# Reading a Nanobody Interface: ABM Domain-Containing Protein from Micrococcaceae

Target sequence (possibly one domain of the full protein): MFARVSTYRPAPDSTGAPSGETVNQVLALPGCRGIYYLLGKANTSLSITLWDDEEALAGSRQEADRIRSETSAEQHMEVLGVDEFDVLVQHLKE

Starting nanobody sequence: QVQLVESGGGSVQAGGSLRLSCAASGNISNIYAMGWFRQGPGKEREGVASILIGGGSTYYTDSVKGRFTISQDNAKNTIYLQMNSLKPEDTAMYFCAGSEHFALGRYFGRAVAYWGRGTQVTVSS

The predicted pose of the binder on its target:
């Protein structure tokens, strides 16, 4: 399991969160296992996308970059960084 | 073609309770957040509470925390606002709102796509 973490700073006029359409576009990418979108208290937000394997993570990079660029511009959000990770532990209680 | 219909407004004395309902109908598959705004006499419209549909995360403005509770019944496509310990300053027209974004708190108002017609709440001292 792999993750891509995008960090944003919303502008004062930002909508601050993705549309359902944007979330569905990401979930439709081959090997996408899910998405978290997090709002921080210090005017920061994160998106975390989860991927089956390293090939899915790498194969999604170009389209994920396109989606991020379009949605961050539409939502008036500054992209602060994009980082990729191995997921060492994933455990969600029901 | 989304309709939001509020109900449950009325007059109560200070300390009383009311429960507002907002039923969503039409092409609602793209609604991911719902909530309540209010506009009191001579005041700007302000956010009161919001909820992510399905996920259940909630937000409340500070002046209603601990007194108001937002909830959802997804089988009925309805959200509720339970208003307890009502004060005269809660007197306002209350509006249901819906968003196509997963938006809470300060972001919800900027992401509203649909508004209800409002229901009046009057709290007498």

The structures and the binding outcomes below are all computed inferences; none of them is an experimental observation. Residues are numbered sequentially along each chain, not by an antibody scheme.

## The site and the starting interface

Q: What does the starting nanobody meet on the target?

A: Its main surface is the target loop from A11 to S19, with G20 and V23 in the helix that follows, P10 and L39 in strands, and N43 in another loop. Much of this surface is small or nonpolar, with D13 adding a negative charge.

The binder reaches it mostly through CDR3. Binder E100 and F102 form backbone-to-backbone hydrogen bonds with target G20 and P18. The F102 ring also rests against target S19, G20 and V23. The H101 side chain hydrogen-bonds to the backbone of target A17 and touches P18 and S19. Binder R106 hydrogen-bonds to target N43, while Y107 covers P10, T15, G16 and L39. The R110 side chain hydrogen-bonds to the backbone of target P12 and lies against D13. Binder A111 touches target T15, and Y32, in CDR1, touches G20.

This starting design is the first parent. Each trial is compared with the parent of the moment, and a variant replaces it only if it ranks higher.

## Trial 1: H101Q

Q: Binder H101 sits in CDR3 over the target's A17–S19 stretch. What happens when it becomes glutamine?

A: H101Q is predicted to be deleterious, so the parent stays. Histidine's hydrogen bond to the A17 backbone and its contacts with target P18 and S19 are no longer reliably modelled, and Q101 has no dependable position. Glutamine is polar too, so the loss may reflect its missing aromatic ring.

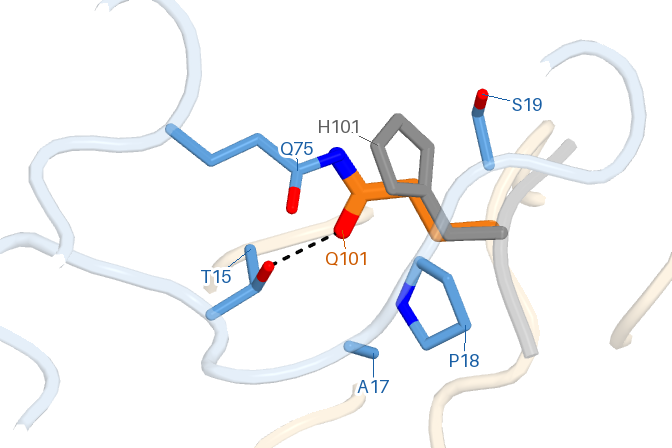
Close-up of H101Q, with the old side chain in gray, the new one in orange, and target residues T15, A17, P18, S19 and Q75 in blue. Here and below, any dashes link polar atoms that lie close in one sampled model; the text goes by what most predictions agree on, which may be fewer bonds.

## Trial 2: H101G + R110Y

Q: Two CDR3 positions change together: H101 to glycine and R110 to tyrosine. How does the pair rank against the parent?

A: It ranks far lower, and the parent is kept. H101 had been holding target A17, P18 and S19, and R110 had been holding P12 and D13; neither replacement is placed with confidence. Glycine has no side chain to stand in for histidine, which probably contributes, but the two effects cannot be separated here.

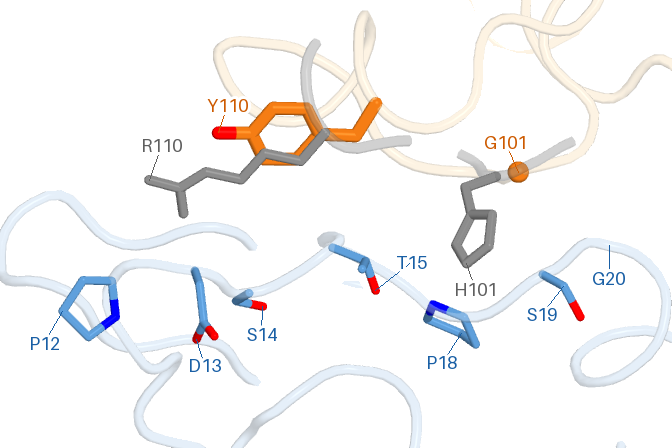
Close-up of H101G and R110Y with target residues P12, D13, S14, T15, P18, S19 and G20.

## Trial 3: R106Q

Q: Binder R106 hydrogen-bonds to target N43. What does glutamine do in its place?

A: The change is predicted to be neutral, and the parent is not replaced. Q106 keeps no steady contact with the target, so the N43 hydrogen bond is gone. Elsewhere, binder H101 gains a contact with target T15 while R110 loses its contact with D13. The arginine's hydrogen bond seems to add little to predicted affinity.

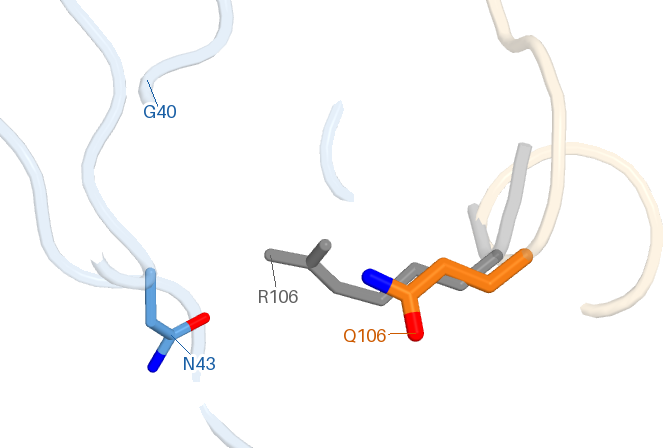
Close-up of R106Q with target residues G40 and N43.

## Trial 4: H101V + F102M

Q: Neighbors H101 and F102 become valine and methionine. Does the parent's grip on P18 and S19 survive?

A: Predicted affinity falls sharply, and the parent remains. Both original residues touched target P18 and S19; F102 also reached G20 and V23, and H101 bonded to the A17 backbone. Neither new side chain has a trustworthy pose. Both replacements are nonpolar but lack a ring, so lost aromaticity may matter, though the pair does not show at which position.

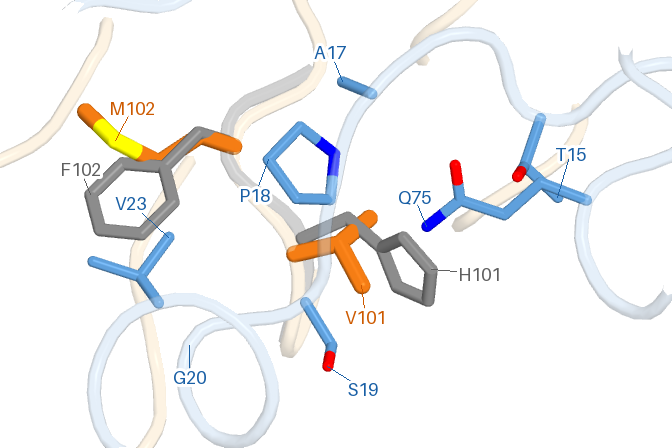
Close-up of H101V and F102M, the variant laid onto the earlier design's pose, with target residues T15, A17, P18, S19, G20, V23 and Q75.

## Trial 5: Y32R + R110K

Q: In CDR1, Y32 becomes arginine; in CDR3, R110 becomes lysine. What is the combined effect?

A: The pair is predicted to be strongly deleterious, so the parent carries on. Tyrosine's contact with target G20 and arginine's contacts with P12 and D13 are not dependably replaced. Lysine preserves the positive charge at 110, which suggests that charge alone is not enough to keep this interface, although the change at 32 may share the blame.

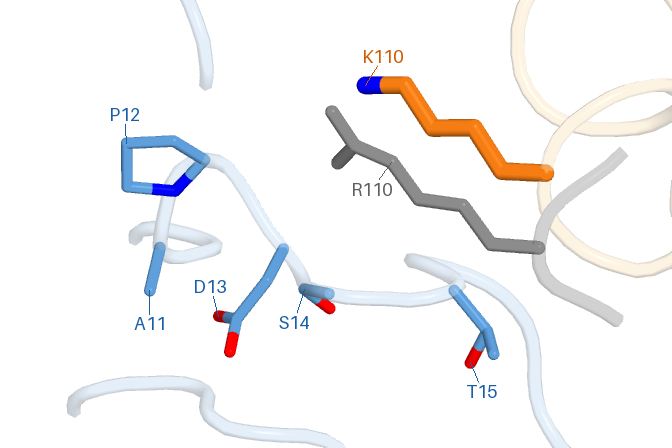
Close-up of R110K with target residues A11, P12, D13, S14 and T15.

## Trial 6: F102G

Q: What if binder F102 loses its side chain altogether and becomes glycine?

A: This single change ranks far lower than the parent, which stays in place. The phenylalanine had touched target S19, G20 and V23 and made a backbone hydrogen bond with P18. G102 cannot be positioned confidently. The likely reason is plain: glycine offers no ring to cover those residues.

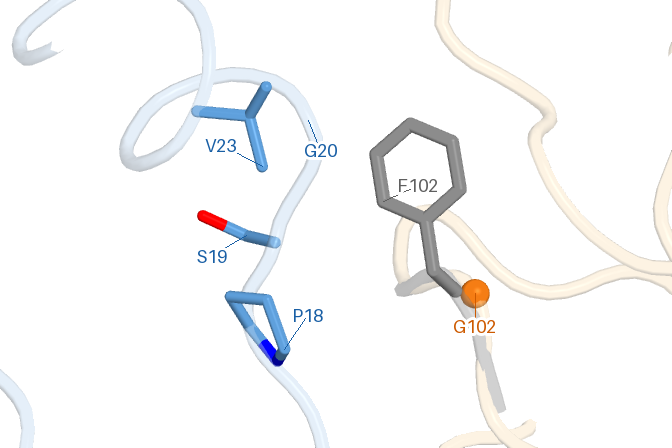
Close-up of F102G, the variant laid onto the earlier design's pose, with target residues P18, S19, G20 and V23.

## Trial 7: Y32Q + Y107L

Q: Two tyrosines change, Y32 in CDR1 to glutamine and Y107 in CDR3 to leucine. How does binding respond?

A: The pair is predicted to diminish binding, and the parent is retained. Y107 had covered target P10, T15, G16 and L39, while Y32 touched G20; neither newcomer settles into a reliable pose. Leucine is nonpolar but smaller than tyrosine and not aromatic, so it may cover less of the surface. The share owed to each change is unknown.

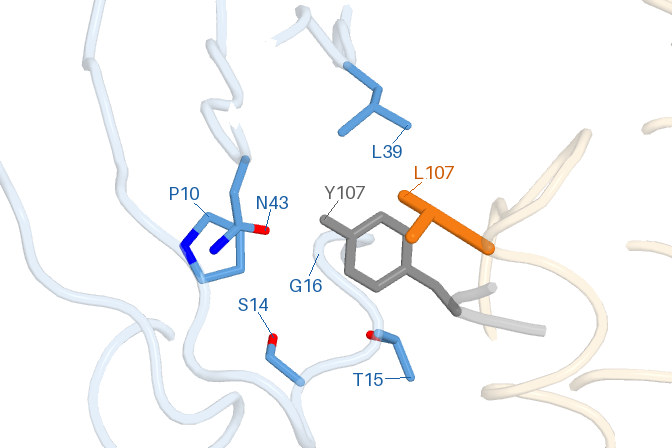
Close-up of Y107L with target residues P10, S14, T15, G16, L39 and N43.

## Trial 8: H101S + F102P

Q: H101 becomes serine and F102 becomes proline. Where does this variant rank?

A: Far lower than the parent, which is unchanged. The contacts of H101 with target A17, P18 and S19, and those of F102 with P18, S19, G20 and V23, give way to side chains with no settled placement. Both aromatic rings are lost at once, a probable cause, but this trial cannot assign the damage to one position.

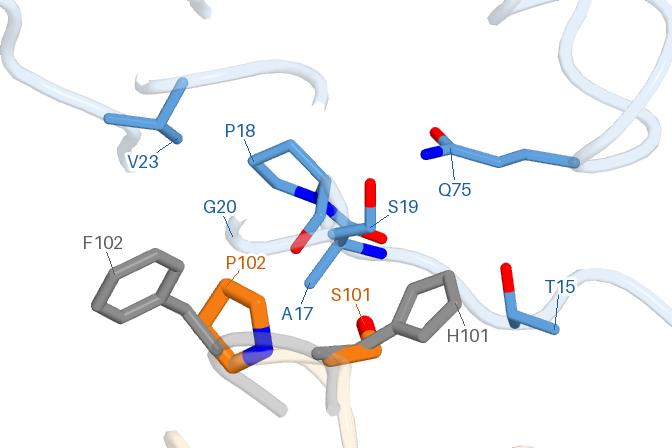
Close-up of H101S and F102P, the variant laid onto the earlier design's pose, with target residues T15, A17, P18, S19, G20, V23 and Q75.

## Trial 9: F102W

Q: Tryptophan is also aromatic. Can it take over from binder F102?

A: F102W is predicted to be strongly deleterious, and the parent holds. The model gives W102 no secure position, so the former contacts with target P18, S19, G20 and V23 cannot be counted on. Tryptophan's larger ring system may simply be too big for this spot.

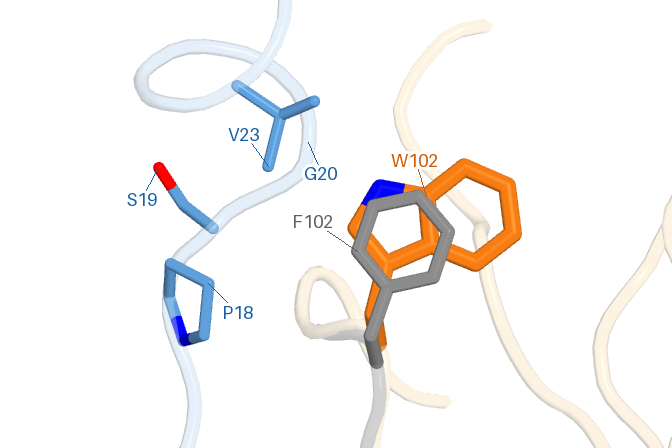
Close-up of F102W with target residues P18, S19, G20 and V23.

## Trial 10: F102P

Q: Here F102 becomes proline while H101 stays as it is. What follows?

A: Predicted affinity drops steeply, and the parent stands. As in the earlier pair with H101S, P102 has no firm pose against target P18, S19, G20 and V23. This change alone is therefore enough for a large fall. Proline is rigid and lacks the usual backbone N–H, so it may disturb the loop as well as remove the ring.

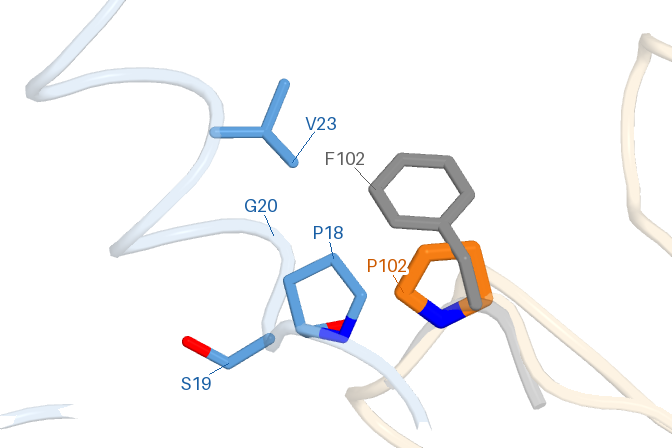
Close-up of F102P, the variant laid onto the earlier design's pose, with target residues P18, S19, G20 and V23.

## Trial 11: R110I

Q: Binder R110 lies beside target P12 and D13. What does isoleucine do there?

A: It ranks lower, and the parent keeps its place. Arginine's side-chain hydrogen bond to the P12 backbone and its contact with D13 are lost from the confident picture, and I110 is not well placed. Isoleucine cannot form side-chain hydrogen bonds and carries no charge to complement D13, which probably explains the decline.

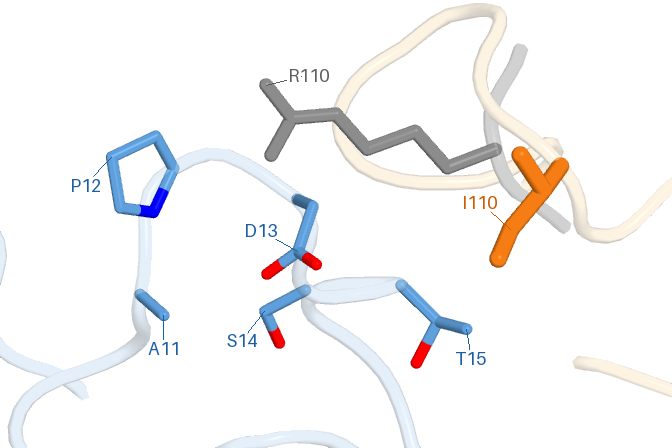
Close-up of R110I with target residues A11, P12, D13, S14 and T15.

## Trial 12: R106V

Q: Position 106 changes again, this time from arginine to valine. Does a nonpolar side chain matter here?

A: Hardly: predicted affinity is about the same, and the parent continues. V106 makes no lasting contact with the target, so the hydrogen bond to N43 disappears, and binder R110 loses its contact with D13. Like the glutamine variant, this suggests that position 106 is tolerant.

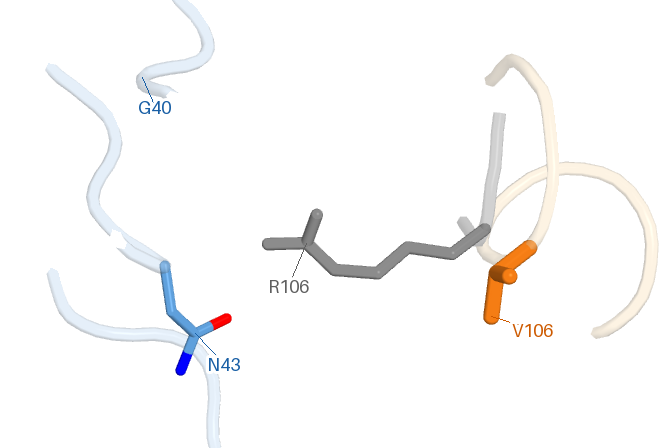
Close-up of R106V with target residues G40 and N43.

## Trial 13: Y32L + F102K

Q: Y32 becomes leucine and F102 becomes lysine. What does the pair do to binding?

A: It is predicted to diminish binding greatly, leaving the parent as it was. Y32 had touched target G20, and F102 had rested on S19, G20 and V23; neither replacement is modelled with confidence. A charged lysine is a poor match for nonpolar V23, a plausible source of trouble, though Y32L may contribute.

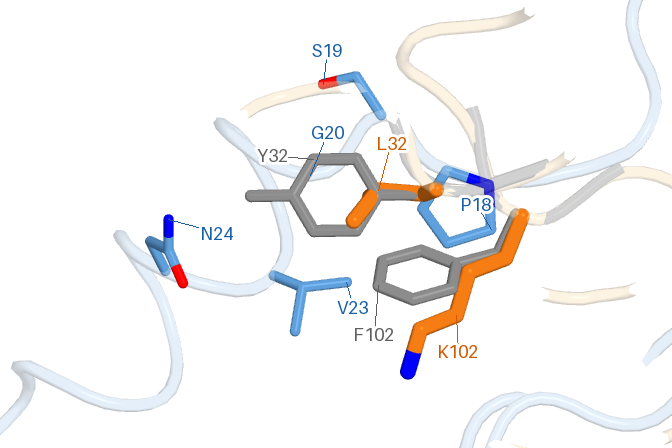
Close-up of Y32L and F102K, the variant laid onto the earlier design's pose, with target residues P18, S19, G20, V23 and N24.

## Trial 14: Y32P + R110I

Q: R110I returns, now joined by Y32P in CDR1. How does the pair compare with the parent?

A: It ranks far lower, and the parent is still the reference. The contacts of Y32 with target G20 and of R110 with P12 and D13 have no confident substitutes. R110I alone gave a smaller fall, so Y32P probably adds harm of its own, perhaps because proline removes the aromatic ring.

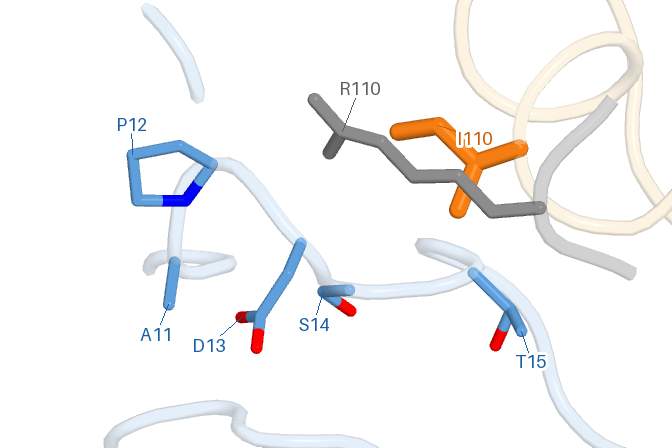
Close-up of R110I with target residues A11, P12, D13, S14 and T15.

## Trial 15: F102Y

Q: Tyrosine is phenylalanine plus a hydroxyl group. What does that addition do at binder position 102?

A: F102Y is predicted to be beneficial, and this variant becomes the new parent. Y102 keeps the backbone hydrogen bond with target P18 and the contacts with S19, G20 and V23. Since the listed contacts are identical, they do not explain the gain; the added polar hydroxyl may help in a way they do not capture.

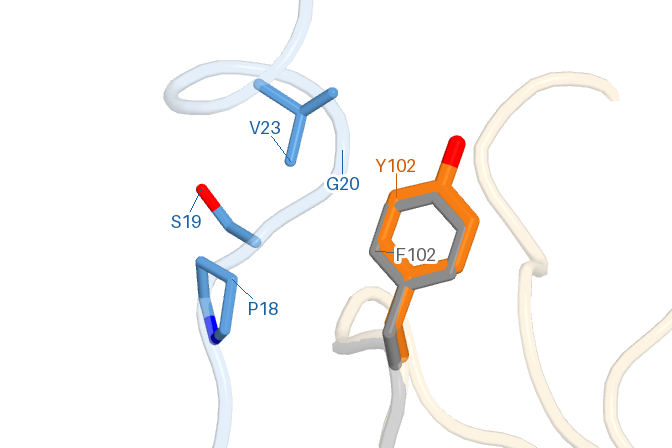
Close-up of F102Y with target residues P18, S19, G20 and V23.

## Trial 16: H101Y + R110N

Q: On the parent carrying Y102, H101 becomes tyrosine and R110 becomes asparagine. What changes?

A: The pair is predicted to boost binding strongly, and it becomes the new parent. Y101 gives up histidine's bond to the A17 backbone but keeps target P18 and S19, adds T15, and hydrogen-bonds to E74. At 110, arginine had bonded to the P12 backbone; asparagine's side chain bonds to the backbones of P12 and S14 and touches D13 and S14. Binder Y107 also gains S14. The extra contacts fit the rise, but the credit cannot be divided between the two changes.

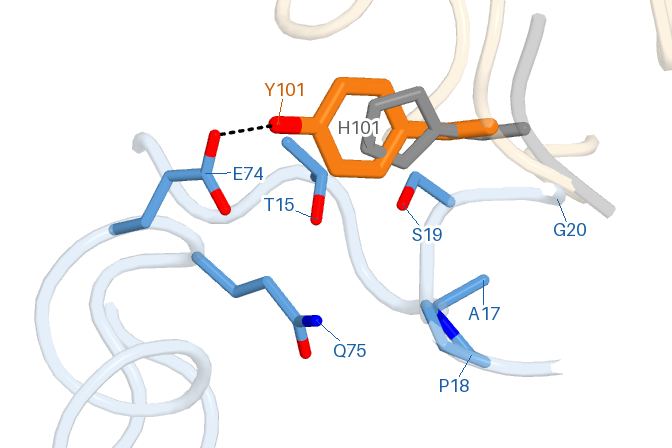
Close-up of H101Y with target residues T15, A17, P18, S19, G20, E74 and Q75.

## The final design

The best design overall is the last parent, which carries H101Y + F102Y + R110N. It ranks far higher than the start, with moderate confidence in its modelled interface.

Final nanobody sequence: QVQLVESGGGSVQAGGSLRLSCAASGNISNIYAMGWFRQGPGKEREGVASILIGGGSTYYTDSVKGRFTISQDNAKNTIYLQMNSLKPEDTAMYFCAGSEYYALGRYFGNAVAYWGRGTQVTVSS

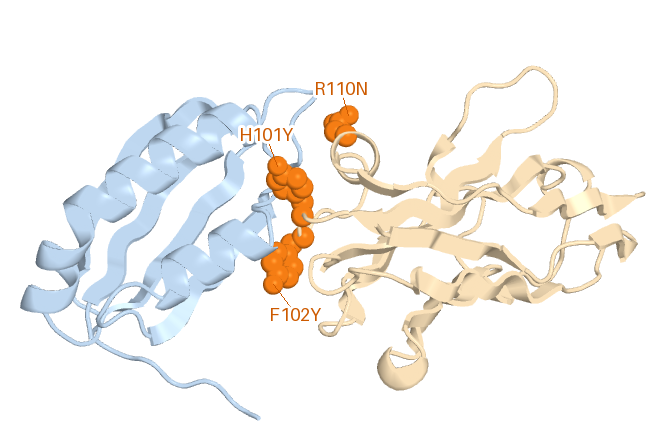
The whole final complex, with the target in pale blue, the binder in pale orange, and the side chains that differ from the start as orange spheres.

## What this target wants from a binder

Q: Which binder positions carry the interface, and what does each need?

A: The predictions favor a CDR3 that lies along the target's P12–G20 stretch. Position 102 is the most clearly tested. It wants a single-ring aromatic, with tyrosine ahead of phenylalanine. Glycine, proline and tryptophan each bring a large predicted loss on their own, and methionine and lysine appear only in pairs that fall just as far.

Position 101 favors tyrosine, which can touch T15, P18 and S19 and reach E74, but that evidence comes from a pair. Glutamine alone is worse than histidine, and glycine, valine and serine appear only in poor pairs. Position 110 favors a side chain that can hydrogen-bond to the loop backbone near P12 and S14. Asparagine does well beside Y101, isoleucine alone does poorly, and lysine and tyrosine appear only in failing pairs.

Tyrosines at 32 and 107 are best kept, although no trial changes either one alone. Position 106 is free to vary, at least to glutamine or valine. Binder E100 and A111 also touch the target but are untested.

Q: What should be avoided?

A: The predictions disfavor removing the ring at 102 or enlarging it to tryptophan, and placing a purely nonpolar side chain at 110.